# Nanobody design against an arsenate reductase-like protein

A surface that mixes charged and nonpolar side chains asks two things of a binder: to cover the nonpolar parts, and to leave each charge with either a partner or access to water. The site on the arsenate reductase-like protein from Spirochaeta thermophila posed this problem across a set of strands and neighbouring helices. All structures and outcomes described here came from a structure prediction model, and none was tested experimentally.

Target sequence: MVCIWRCEVNIIVYGTRKCRNTQKAIRFFKERRIPVQFFDLTERPFSPGEARKIAQALGNDVIDTESRLYRERLAFMEVSLEELLLEHPGALRTPVVREGTRITAGYVPEVWSSWFS

Starting nanobody: QVQLVESGGGSVQAGGSLRLSCAASGKYLGYATFGWFRQAPGKEREGVAALAARNGRTYYADSVKGRFTVSLDNAKNTVYLQMNSLKPEDTALYYCAAFLGTLDDEIKASDFDYWGQGTQVTVSA

Modelled complex:
């Protein structure tokens, strides 16, 4: 049940459509009837302001150091976190999940559960 | 759920120091952001300092920058607030608080889900 008069959409899932953990996160919220916006980073990059806030909040935790893009290319470059967020979604620990000012990286459903009680 | 117990409050003269402790227990503490809040009589509760366990990032209110330091001992799940150069204006009931996740902005009480009972700090002129 979606409450369109009294509910705000407070959950944003940033990721890519081919990321398994992003798919699982979207399912997690839908199964619990929590409104969620999916933001596909391959279709639209972060705004610079959002990237800056996410980089500030998460720091290096936002980097998927096991990703092929990071290991094979970005690890050898001087790329800021903001630039990585704006231009290299394949190297991010997706999903990035936001509830208001609260942010996580990766698949952490127990943390998300703590936000709705 | 997260449980928080503060200790270390007391009385001190202006210019002195105190260290507050907050013992945390519960699940998923590695994802917690811990905060220190304070409330003086007749005033609203205000954020003082916070620390995200996940990446070590700290946050401070402008009024305490350079004087207060928040830290975390992961082995003991204990958050500390080192308060130096104390002023009478620092007199308040100090609360430890937590939520799971990290912050992208200022310390706001509305972001914190778990709260301790508080410990009193009194700074005399």
């Amino acid at each position: 049940m979606v409450c369109i008069w009294r509910c705000e959409v407070n959950i944003i899932v940033y990721g890519t459509r081919k990321c398994r953990n992003t798919q699982k996160a979207i399912r997690f919220f839908k199964e619990r009837r929590i409104p969620v916006q999916f933001f596909d980073l391959t279709e639209r990059p972060f705004s610079p302001g959002e990237a800056r806030k996410i980089a500030q909040a998460l720091g290096n935790d936002v980097i998927d150091t096991e990703s092929r893009l990071y290991r094979e290319r970005l690890a050898f470059m001087e790329v800021s976190l903001e630039e990585l967020l704006l231009e290299h979604p394949g190297a991010l620990r997706t999903p990035v999940v936001r509830e208001g000012t609260r942010i996580t990286a990766g698949y952490v459903p127990e943390v998300w559960s703590s936000w709705f009680s | 759920q997260v449980q928080l117990v503060e200790s270390g409050g007391g009385s001190v003269q202006a210019g002195g120091s105190l260290r507050l402790s907050c013992a945390a227990s519960g699940k998923y503490l590695g994802y917690a952001t811990f905060g220190w809040f304070r409330q003086a009589p007749g005033k609203e509760r205000e954020g003082v300092a916070a620390l995200a366990a996940r990446n070590g990032r700290t946050y401070y209110a402008d009024s305490v920058k350079g004087r207060f330091t928040v830290s975390l001992d992961n082995a003991k799940n204990t958050v500390y607030l080192q308060m130096n150069s104390l002023k009478p204006e620092d007199t308040a009931l100090y609360y430890c608080a937590a939520f799971l996740g990290t912050l992208d902005d200022e310390i706001k009480a509305s972001d914190f889900d778990y709260w301790g009972q508080g410990t009193q700090v009194t700074v005399s002129a």

Residues are numbered sequentially along each chain, without an antibody numbering scheme. At the start, the binder's CDR1 lay against target V108, E110 and V111, its CDR2 met the stretch from target Q56 to D61, and its CDR3 ran along target T101 to I103. Each variant was built on and compared with the baseline, meaning the best design up to that point.

## CDR3 and the target's basic side chains

The first replacement was D111S. Binder D111 hydrogen-bonded to target T101 and made a backbone hydrogen bond to target R102. The variant ranked higher and became the baseline. Serine preserved both bonds and also rested against R102, which suggested that a small, neutral polar group met the needs of this position without a carboxylate.

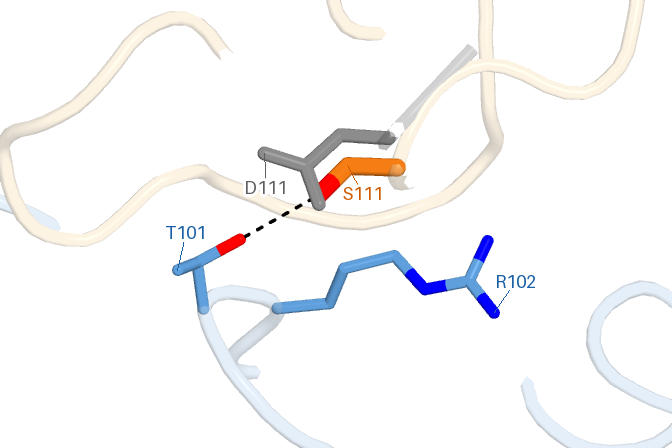
D111S beside target T101 and R102, with the old side chain in gray, the new one in orange and target residues in blue. Throughout, dashed lines are the polar contacts of just the one model drawn; the text counts only contacts that most of the models share.

D105K reversed the charge of a binder aspartate that only grazed target K53. By the model, this variant was far less likely to bind, and D105 stayed. The new lysine placed a positive charge close to K53, so repulsion was the likely cause. Charges act at a distance, and even a residue with little direct contact can matter.

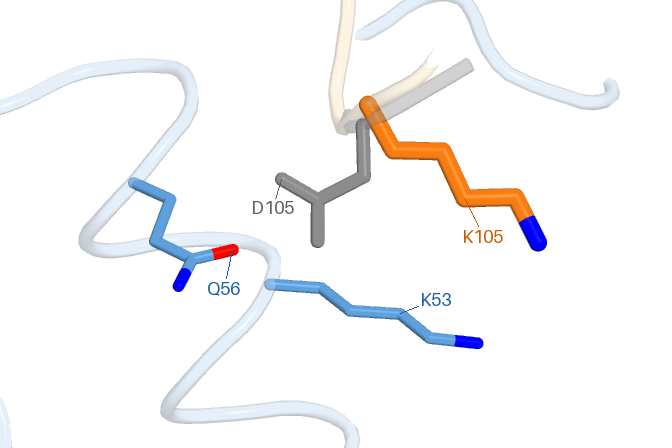
D105K with target K53 and Q56.

L100E+D104V altered two CDR3 contacts. Binder L100 lay against target V111 and S114 and made a backbone hydrogen bond to W115. Binder D104 formed a salt bridge with target R98, touched T101 and I103, and bonded to T101 backbone to backbone. The pair ranked far lower and was dropped.

Both backbone bonds survived. E100 hydrogen-bonded to target S114 but lost V111, while V104 exchanged the salt bridge for packing against target K53, A57 and R98. Putting a charge beside nonpolar V111 may have been costly, although the effects of the two replacements could not be separated.

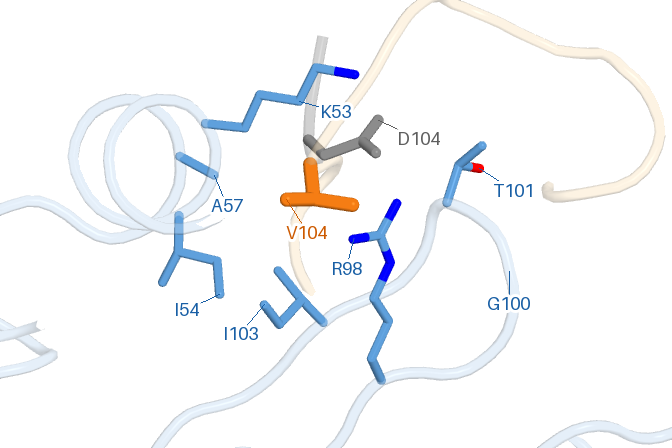
D104V among target K53, A57, R98, T101 and I103.

D113A removed the binder carboxylate that formed a salt bridge with target R102. The result was expected to be a weaker binder, so the baseline stood. Alanine made no lasting contact with the target, and binder S111 no longer rested against R102. The aspartate probably both attracted the arginine and held it in position.

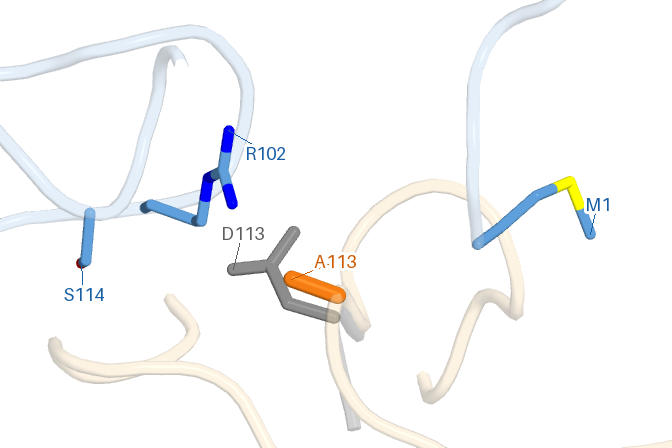
D113A with target M1, R102 and S114.

## The helix face around target V111

Y31E+L100F changed two binder residues that shared a patch: Y31 in CDR1 covered target V108 and V111, and L100 covered target V111 and S114. The combination was predicted to be severely damaging and was discarded. The model could not place this nanobody with confidence, leaving no new contacts to interpret. A charge facing two valines and a bulky ring in place of leucine were both plausible causes.

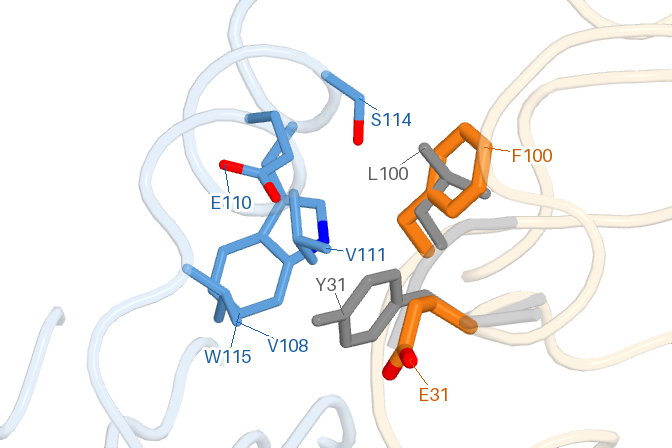
Y31E+L100F laid onto the earlier design's pose, near target V108, V111, S114 and W115.

L100M changed only the leucine that lay on target V111 and S114, substituting a nonpolar residue of similar size. It was far inferior by the score, and leucine was retained. No reliable binding arrangement emerged. Nonpolar character alone thus appeared insufficient, and the patch may have suited the branched shape of leucine better than a flexible, unbranched chain.

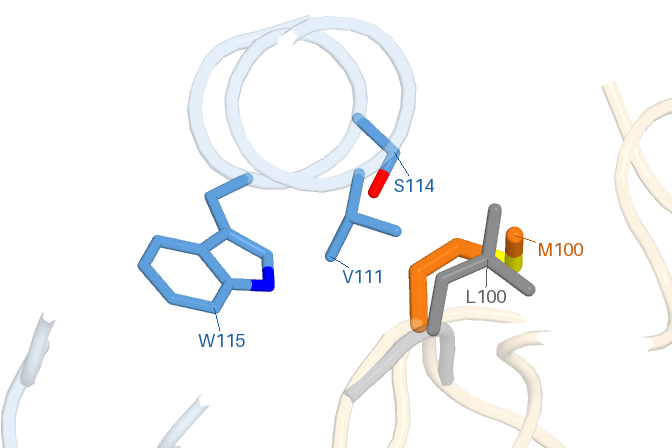
L100M with target V111, S114 and W115.

In L100F+D105E, a ring replaced that same leucine, and the binder's acid at the edge of target K53 grew by one carbon. This variant fell far below the baseline in the ranking and was set aside. Its placement on the target was uncertain. Because D105E conserved the charge and L100 had already proved sensitive, phenylalanine was the likelier cause, though it was never tested alone.

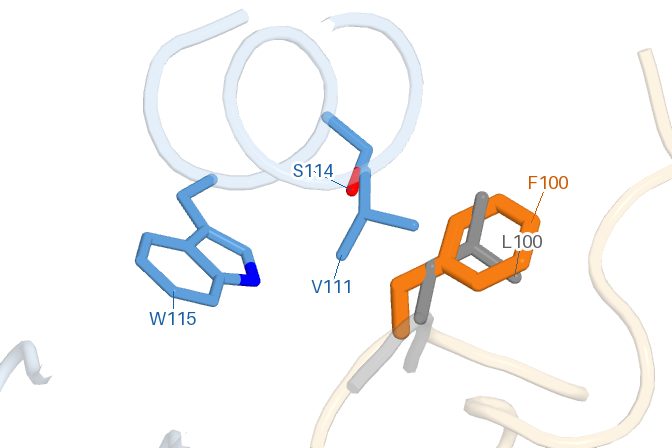
L100F with target V111, S114 and W115.

## Along the strand at target I103

D104L+S110E replaced the binder aspartate that paired with target R98 and touched T101 and I103, together with a binder serine that had no stable target contact. The model rated this variant far more likely to bind, and both replacements entered the baseline.

L104 kept the backbone bond to target T101 and nestled among K53, I54, R98, T101 and I103. Binder D105 gained a salt bridge with target K53, while the binder's new E110 remained without a stable partner. Leucine plausibly gained more from the two isoleucines and the hydrocarbon stems of lysine and arginine than aspartate had from its salt bridge. The contacts pointed to D104L, but a contribution from S110E could not be excluded.

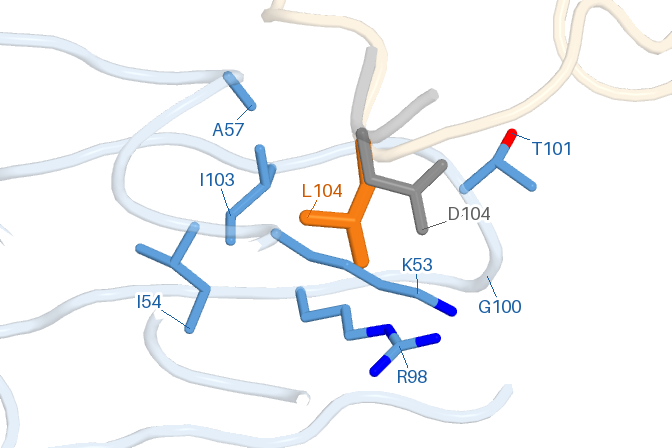
D104L among target K53, I54, R98, T101 and I103.

G101F added an aromatic side chain where a binder glycine brushed target I103, T104 and V111. The variant was expected to be a much weaker binder and was not kept. The model found no dependable pose for it. There may have been too little room for a ring between binder L100 and T102, both tied to the target by backbone hydrogen bonds.

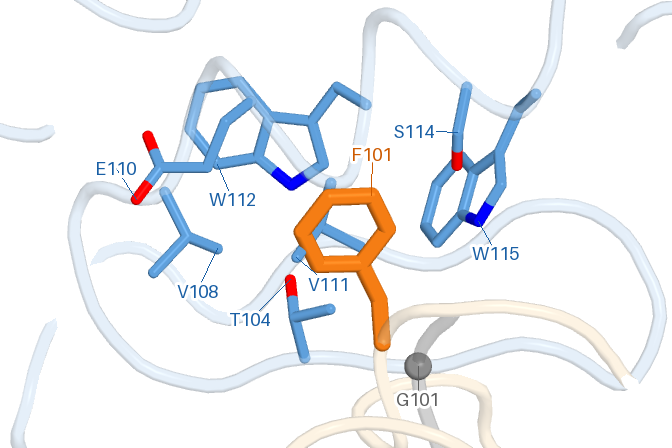
G101F laid onto the earlier design's pose, near target T104, V111, W112 and W115.

## Around target R102 and S114

D113Y put a tyrosine in place of the binder's salt-bridge partner for target R102. It ranked far lower, leaving the baseline unchanged. The tyrosine touched target R6, R102, S114 and W115 and hydrogen-bonded to the W115 backbone. However, the salt bridge was gone, binder S111 lost its packing against R102, and binder R54 came near the like charge of target R93. The broader contact apparently did not make up for these changes.

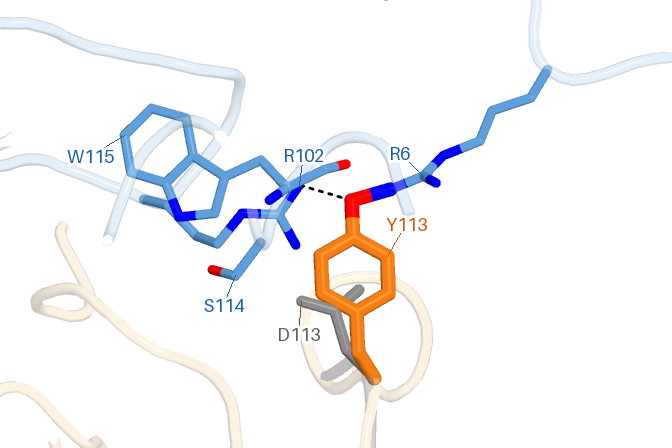
D113Y with target R6, R102, S114 and W115.

Y114F removed the hydroxyl from a binder tyrosine that only skimmed target S114. The replacement was predicted to be tolerated, ranking about level with the baseline, and was not adopted. F114 had no persistent target contact, and binder K108 stopped touching target T101. Neither the hydroxyl nor that lysine contact seemed to contribute much.

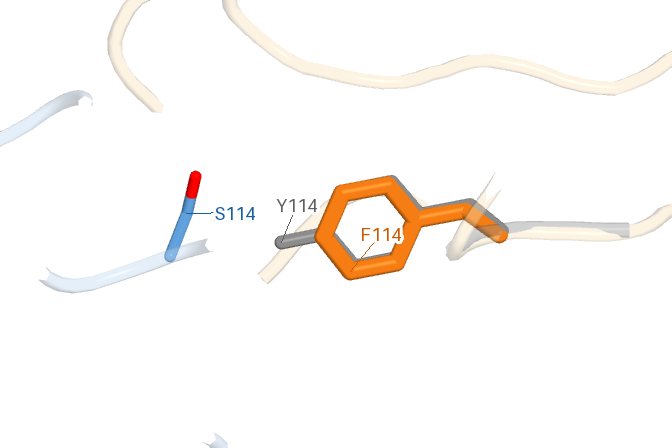
Binder Y114F beside target S114.

G101I placed a branched aliphatic side chain at the binder glycine that lightly met target I103, T104 and V111. By the score it was far inferior, and glycine remained. As with phenylalanine, the complex could not be modelled confidently. Both results fitted either a shortage of space or a backbone conformation that glycine adopts more easily than other residues.

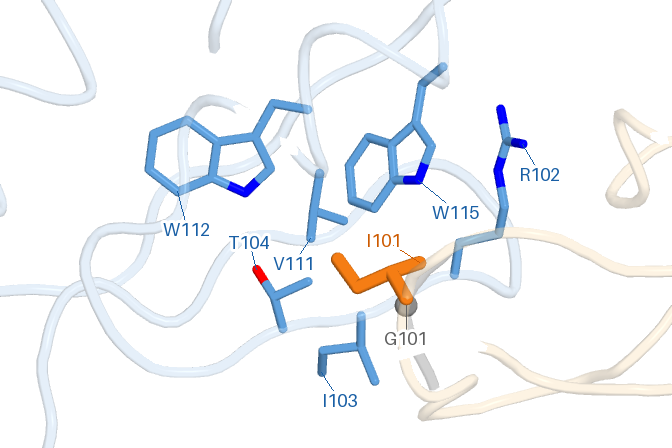
G101I laid onto the earlier design's pose, near target I103, T104, V111 and W115.

S111D+D113W changed two binder residues facing target R102: the serine that leaned on it and hydrogen-bonded to target T101, and the aspartate that balanced its charge. Binding was predicted to be much less likely, and neither replacement was kept. D111 still bonded to T101 but lost both the packing and the backbone bond with R102. W113 lay against target S117, and binder K108 lost contact with T101. As in the other variants lacking D113, a looser hold on R102 was a likely part of the explanation.

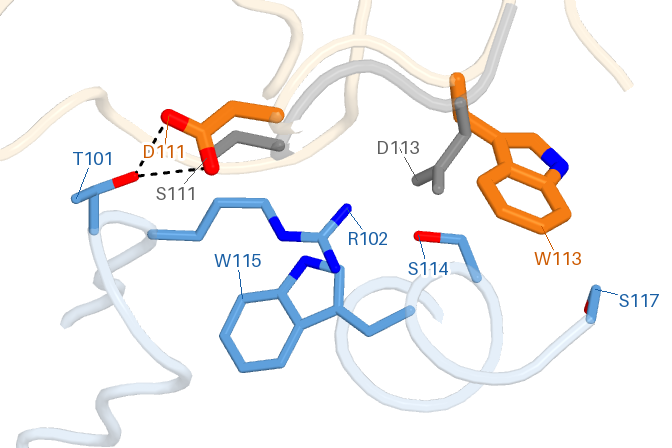
S111D+D113W with target T101, R102, S114, W115 and S117.

## The middle of CDR3, between the target helices

L100V+L104M replaced two binder leucines, the first on target V111 and S114 and the second among target K53, I54, R98, T101 and I103. The pair was predicted to be strongly damaging, so both leucines stayed.

V100 touched the same residues as leucine had. M104 gained target A57 but lost I54, and binder R54 came close to the positive charge of target R93. These modest shifts did not readily explain so large a drop. A poorer fit at either position was possible, since touching the same neighbours does not mean filling the same space.

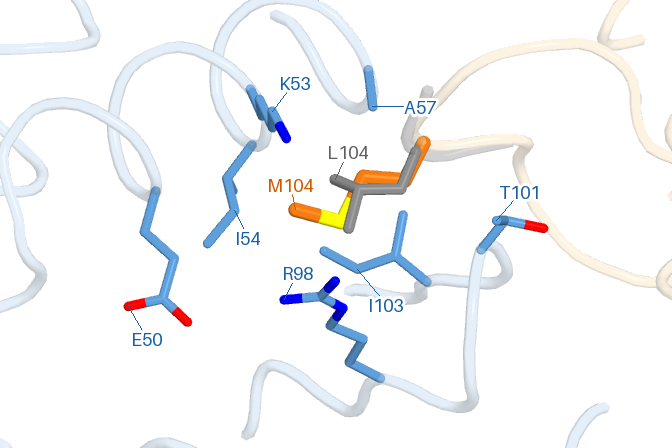
L104M among target K53, I54, A57, R98, T101 and I103.

T102N replaced a binder threonine that sat against target A57 and L58 and paired its backbone with that of target I103. This variant was superior by the score and became the baseline. Asparagine kept the I103 bond and the L58 contact and hydrogen-bonded to the backbone of A57, while binder R57 ceased to pack against that alanine. The amide probably helped by reaching an available backbone group near the end of the target helix.

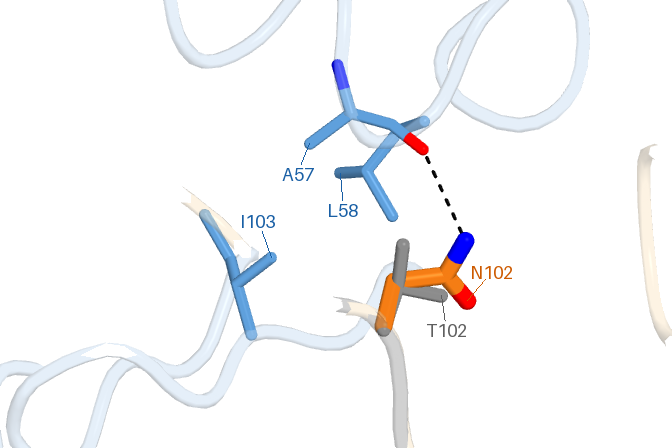
T102N with target A57, L58 and I103.

## The interface as a whole

The best design carried T102N+D104L+S110E+S111 in its CDR3, the serine coming from D111S. It ranked far higher than the starting nanobody, and its interface was predicted with confidence.

Final sequence: QVQLVESGGGSVQAGGSLRLSCAASGKYLGYATFGWFRQAPGKEREGVAALAARNGRTYYADSVKGRFTVSLDNAKNTVYLQMNSLKPEDTALYYCAAFLGNLLDEIKAESFDYWGQGTQVTVSA

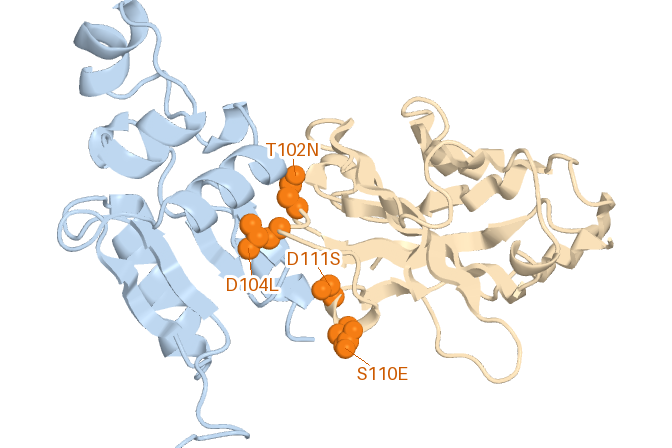
The final complex, with the target in pale blue, the binder in pale orange and side chains that differ from the start as orange spheres.

The predictions favored a CDR3 held by backbone hydrogen bonds from binder positions 100, 102 and 104 to target W115, I103 and T101, respectively. Along this stretch they preferred leucine at 100, glycine at 101 and asparagine at 102. Leucine at 104, reaching target I54 and I103, was also favored, though only tested together with S110E. Around this core, binder Y28 and Y31 covered target V108, E110 and V111, and binder R54, N55 and R57 engaged target D61, A57 and Q56, but none of these binder residues was varied alone.

Charge was favored at particular places: binder D105 opposite target K53, and binder D113 opposite target R102, supported by a small, neutral serine at 111. The salt bridge to target R98, by contrast, appeared dispensable. The predictions argued against a positive charge at binder position 105, bulk at 101, loss of the acid at 113, and even a conservative replacement of L100.